Side-chain swaps in a nanobody against a thioredoxin family protein

The target was a thioredoxin family protein from Arcobacteraceae: MYKILLILILLLSNLFSNNIPNNISWYHSYDKALITAQKEKKNLMLFIASSKNNNSNEILKQYFINQDYIEYINKKFISVLITIEHKTSYPIELFYTTSFPSIFFVSYEDESYLTHPIYKFNSKEEFLNILYSIDLKTK

The starting nanobody, numbered sequentially along its chain, was: QLQLVESGGGLVQAGGSMRLSCAASGSIINSNSGWHRQAPGKQRELVAAIFGTITNYDDSVKGRFTISRDNTKNTVYLQMNSLKVEDTAVYYCARQEGPSRGNLYWGQGTQVTVSS

This is the structural model for those sequences.
């Protein structure tokens, strides 16, 4: 009796493992994200979006939902999603972009930019190469 | 303290050209540098930005304005062509080394006036 139940529990655990969602752990406040980034000694990845722009949603779906590199991003970065129309979440003048979406990389140590921003999303391979180059520089 | 000095503003006839310069007292290599403008009664708006070789422009100036830099002179340029009366504003250069206010530096501004 209970051996059949144990087998069913093992099968359910396999199903859950196969269906674990791959989602970025988004912060929506730069200031709160920075506190965590400094505690965990992780650099920040800032995704700057506009609610008036469909490209932001398309890039989120293509690059940040159900991708095999999501766990790498969550491990190496504190990720922040900032929508410019929500001005209470950050001072808008601190992000020099008229292109949406855009991605900025920020040091947890001194809040300096680690590399150039990403304005064009040509391929996932180019995106990953940028992430790896930041990871190598910061060891 | 980092200093930014704008030059090159003035009066220009519509359809004309003008080049603005922004000299920095320190390296601009690892910074997001840009030009903002503020017309009377309006909010300051980003016009163009450059970080490394990557440029970004407001749609209202795309194809008419070009941002560039000279790292040996720590200077950022804005070439403005096909100027329109609505381009009339005070133009501010800015340098941003990061998203915090302590990493954002402004020049004092230079007036650009486009006459019809």

All structures and outcomes here were predicted rather than measured, and real binding may differ.

The first round combined A49M/I54W/R101Y. In CDR2, I54 lay against target H116 and Y119, and A49 grazed target Y96; R101 in CDR3 brushed target P91, E93 and L94. The variant ranked worse and could not be placed reliably on the target, leaving the cause unclear. The starting nanobody remained the template for further swaps.

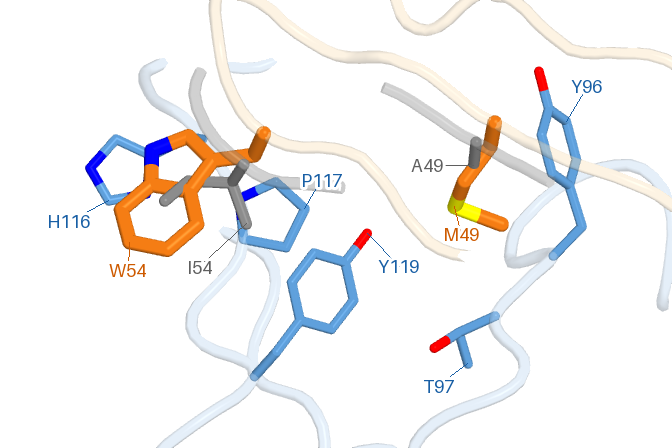
I54W and A49M near target Y96, H116 and Y119, with old side chains gray, new ones orange and target residues blue. Dashes in these pictures mark polar contacts in a single prediction; the discussion ignores those that don't recur across predictions.

N30F changed a CDR1 residue that had no steady target contact. It was predicted to be helpful and entered the template. F30 packed against target L114, T115 and H116, suggesting that the ring covered surface the small polar asparagine had left unused. Binder F51 also gained contact with target F104 and a backbone hydrogen bond to target Y119.

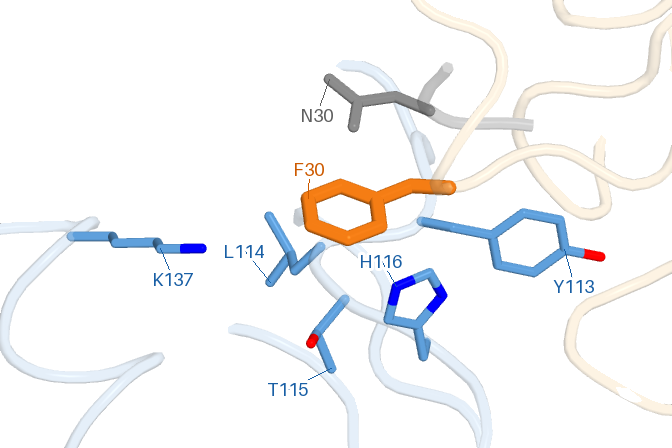
N30F beside target L114, T115 and H116.

F30T/E97V replaced that ring along with CDR3 residue E97, whose backbone hydrogen-bonded to that of target Y113. Predicted binding was greatly reduced, and both swaps were discarded. No dependable complex emerged; lost aromatic packing may have contributed, but the valine's effect could not be separated from it.

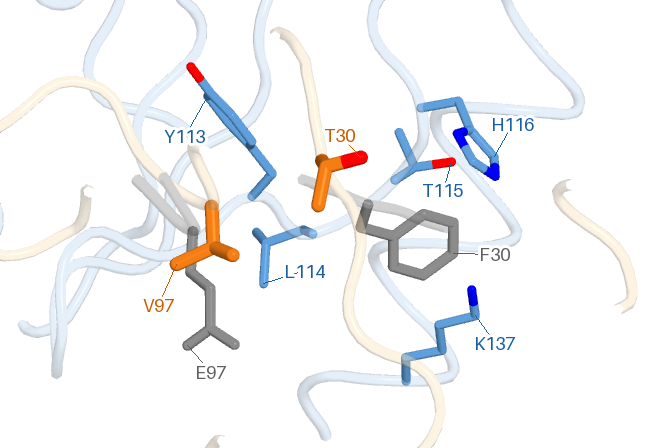
F30T and E97V along target Y113 to H116.

R101H altered an arginine that by now formed a salt bridge with target E93. This swap alone ranked far worse and was rejected. The binding arrangement became uncertain, plausibly because histidine, shorter and mostly uncharged, could not sustain the pairing with glutamate.

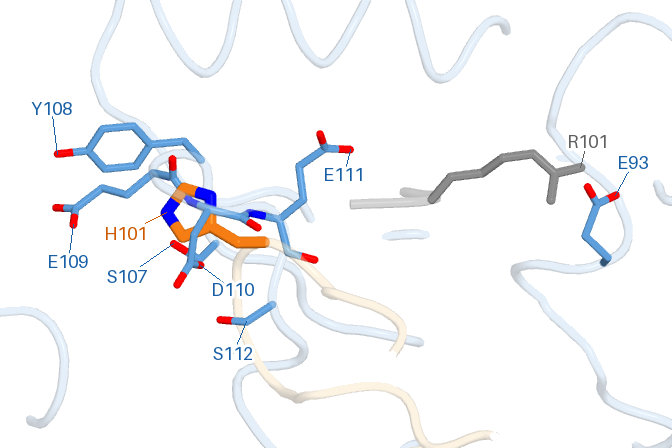
R101H overlaid on the template's pose near target E93, D110 and E111.

I29S/N56A/Q96K spanned all three CDRs. I29 had contacted target H116 through packing and a backbone hydrogen bond, N56 lay against target T98, and Q96 against target L94. The combination was predicted to be very harmful, so the template stood. Without a reliable structure, the effects of trimming two side chains and adding a charge could not be distinguished.

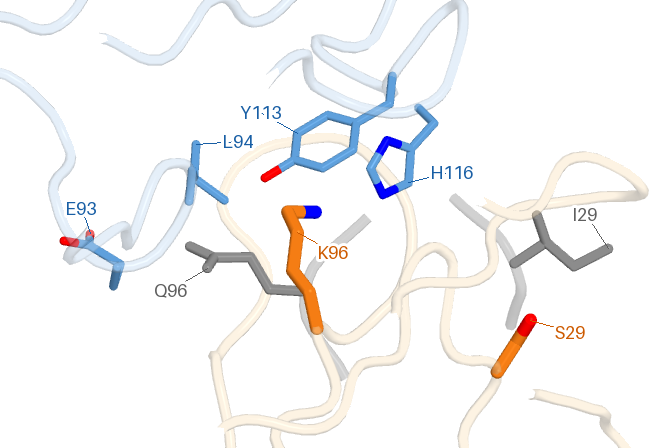
Q96K and I29S with target E93, L94, Y113 and H116.

S100I/R101K/N103Y fell within CDR3, where S100 touched target E111, R101 paired with target E93, and N103 hydrogen-bonded to the backbone of target D110 and E111. The variant was predicted to bind far worse and was dropped. It found no settled position. Although lysine preserved the charge, the swaps may together have disrupted polar contacts with this acidic patch.

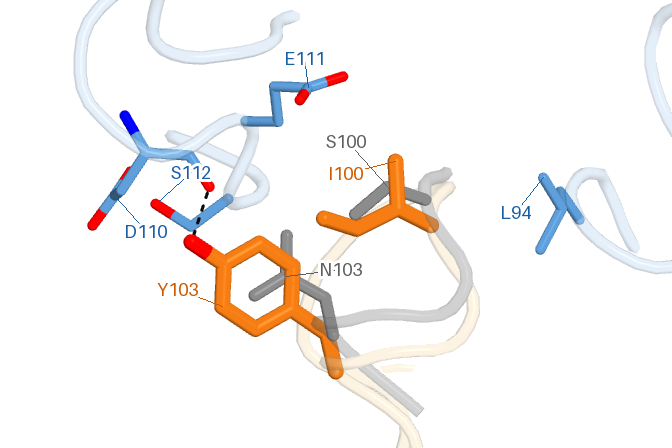
N103Y and S100I near target D110, E111 and S112.

In N32P/E97L, the CDR1 asparagine had only grazed target Y96, while E97 held the backbone bond to target Y113. Predicted binding improved, and the pair joined the template. P32 nestled against target Y96, F104 and Y113, L97 kept the backbone bond, and framework H36 regained contact with target Y96. Proline's nonpolar ring probably suited this aromatic cluster, though neither swap was tested alone.

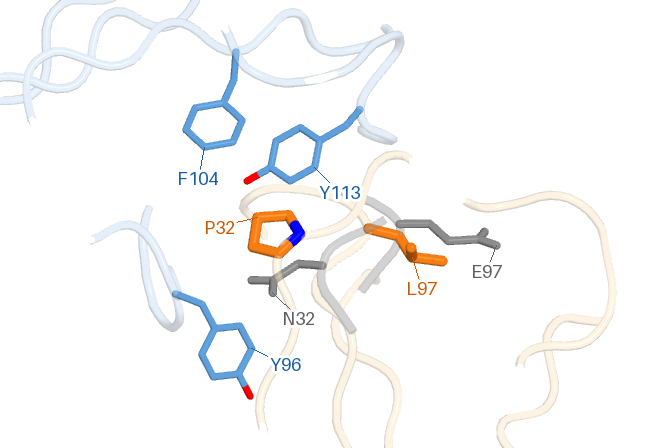
N32P and E97L with target Y96, F104 and Y113.

T53D/I54L/T55P rewrote a stretch of CDR2. T53 had hydrogen-bonded to target Y119, I54 rested on the same tyrosine, and T55 had no stable partner. The result ranked better and became the template. D53 retained the hydrogen bonds and added a salt bridge to target K120, while L54 kept the packing and P55 still lacked steady contact. The charge pair was a plausible reason, but its share was not isolated.

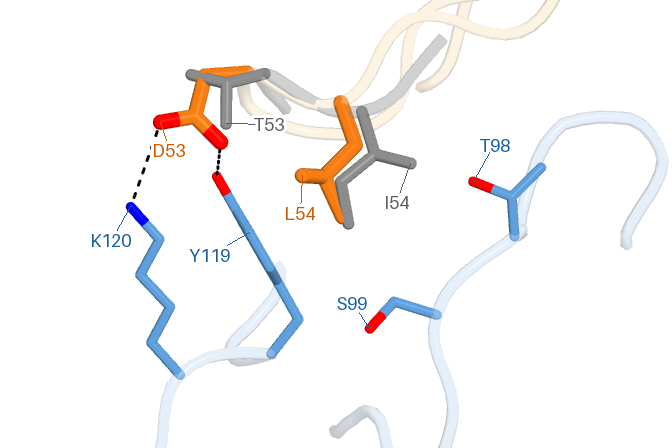
T53D and I54L beside target Y119 and K120.

Next came F30Q/S33F/L54M. F30 had packing and a backbone hydrogen bond with target H116, S33 in CDR1 lightly touched target Y96, and L54 lay on target Y119. The set was predicted to be strongly harmful and was not kept. The nanobody shifted: M54 reached target H116 as well as Y119, but Q30 only skimmed target T115 and F33 still hardly met target Y96. Losing the ring at 30 or adding bulk at 33 could each have mattered.

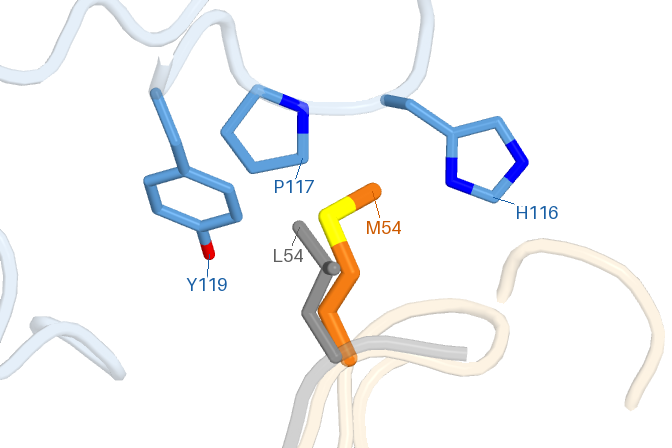
L54M near target H116, P117 and Y119, with the old binder overlaid on the new pose.

A94K lengthened a residue at the base of CDR3 that packed against target Y96. It ranked worse, and alanine was retained. K94 still touched the tyrosine, but binder H36 lost its packing there, and F30 displaced I29 from target L114 and T115. A long charged chain probably fitted poorly beside this ring.

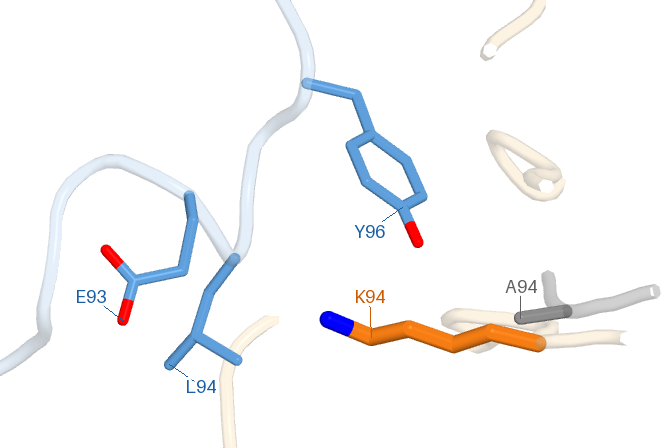
A94K with target E93, L94 and Y96.

G34L placed a side chain on a CDR1 glycine at the edge of target Y96. Predicted binding was reduced, and glycine stayed. L34 did pack against the tyrosine, but binder H36 lost its hydrogen bond to it, and I29 again gave way to F30. The added contact seemed to come at the expense of existing ones.

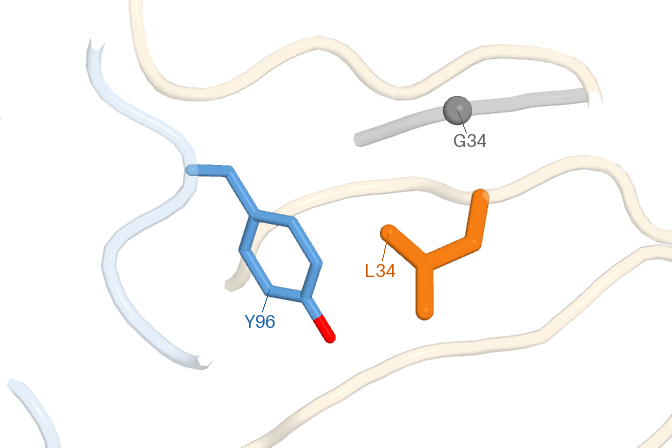
G34L beside target Y96.

Q96Y/N103P returned to CDR3, where binder Q96 lay against target E93 and Y96, and N103 hydrogen-bonded to the backbone of target E111. The pair ranked far worse and was set aside. No trustworthy arrangement was found. Proline cannot donate asparagine's hydrogen bond and the new ring may have crowded the site, so either could have been responsible.

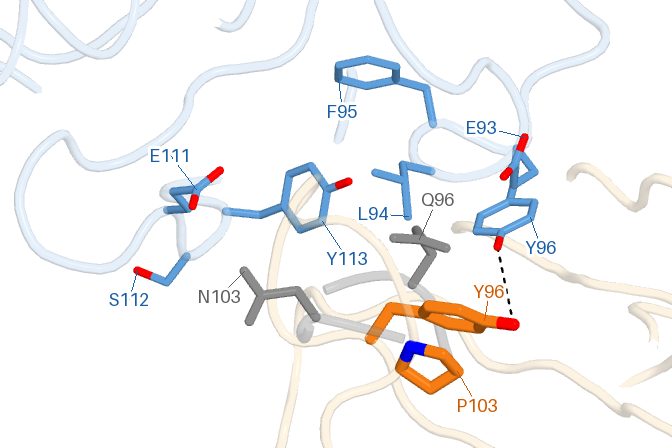
Binder swaps Q96Y and N103P near target E93, Y96 and E111.

G98W/S100Y/R101Y put aromatic rings into the same loop. G98 and S100 had light contacts around target E93 and E111, and R101 held its salt bridge. This design was predicted to bind much worse, leaving the template unchanged. Its placement was unresolved, perhaps reflecting the lost charge pair or excess bulk in the loop.

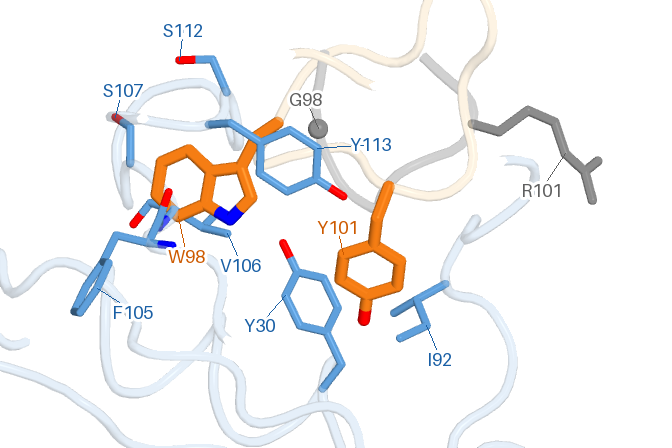
R101Y and G98W overlaid on the template's pose near target Y30, I92, V106 and Y113.

G34T/F51L/G98N changed the two lightly contacting glycines and F51, a CDR2 residue seated among target T97, S99, S102, F104, P117 and Y119. Predicted binding was sharply reduced, and none of the swaps was kept. The complex was poorly defined. Leucine may have underfilled the phenylalanine's site, although replacing either glycine could also have strained a loop.

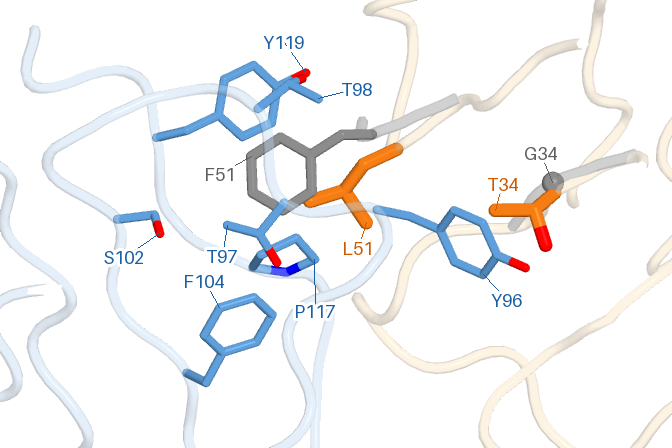
F51L and G34T overlaid on the template's pose near target Y96, F104, P117 and Y119.

A round with S33I alone enlarged the serine that skirted target Y96. It was predicted to be very harmful, and serine remained. I33 made no closer contact, while binder H36 lost its packing on target Y96, and I29 left target L114 and T115. As with phenylalanine here, bulk may have disturbed CDR1, though the contacts did not explain so large a decline.

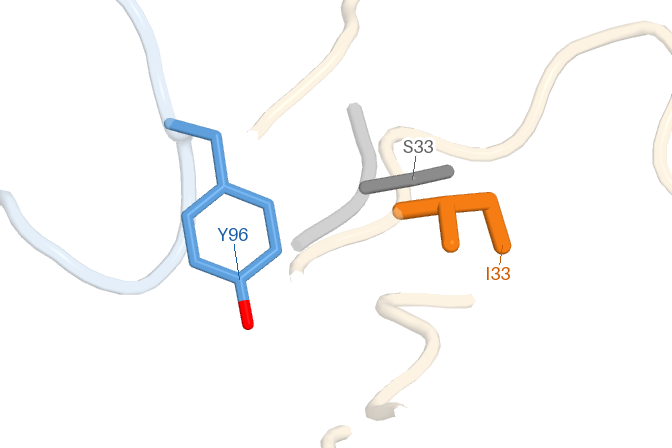
S33I beside target Y96.

The best design carried N30F/N32P/T53D/I54L/T55P/E97L and ranked far better than the start, with moderate confidence in its predicted interface. Its sequence was: QLQLVESGGGLVQAGGSMRLSCAASGSIIFSPSGWHRQAPGKQRELVAAIFGDLPNYDDSVKGRFTISRDNTKNTVYLQMNSLKVEDTAVYYCARQLGPSRGNLYWGQGTQVTVSS

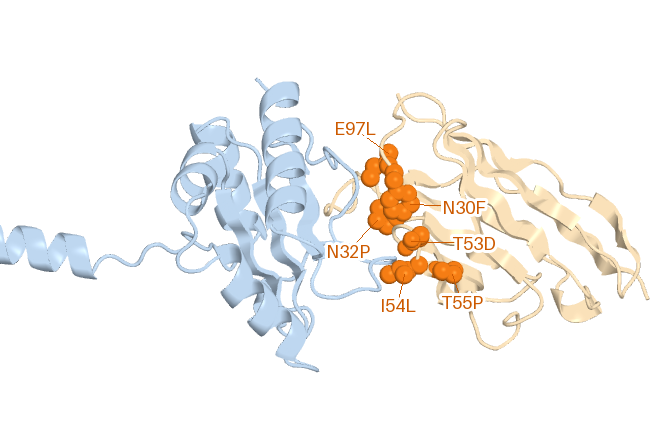
The final complex, with the target pale blue, the binder pale orange and side chains differing from the start as orange spheres.

Overall, the predictions favored nonpolar packing on the target's aromatic-rich loops, flanked by charge pairs. In the best binder, aromatic F30 lay on target H116, F51 sat among target F104, P117 and Y119, and aliphatic I29 and L54 packed nearby. Compact P32 met target Y96, F104 and Y113, while P99, never varied, contacted target Y30, L46, I92, V106 and Y113. Acidic D53 and basic R101 complemented target K120 and E93, respectively. N103 donated a hydrogen bond to the target backbone, and position 97 bonded through its own backbone with either glutamate or leucine. Among these positions, single swaps supported only phenylalanine at 30 and arginine at 101.

Around target Y96, the predictions favored keeping binder S33, G34 and A94 small, apparently leaving room for H36. They disfavored bulk at those positions, along with every variant that removed F30, F51, R101 or N103, although most such variants carried other swaps too.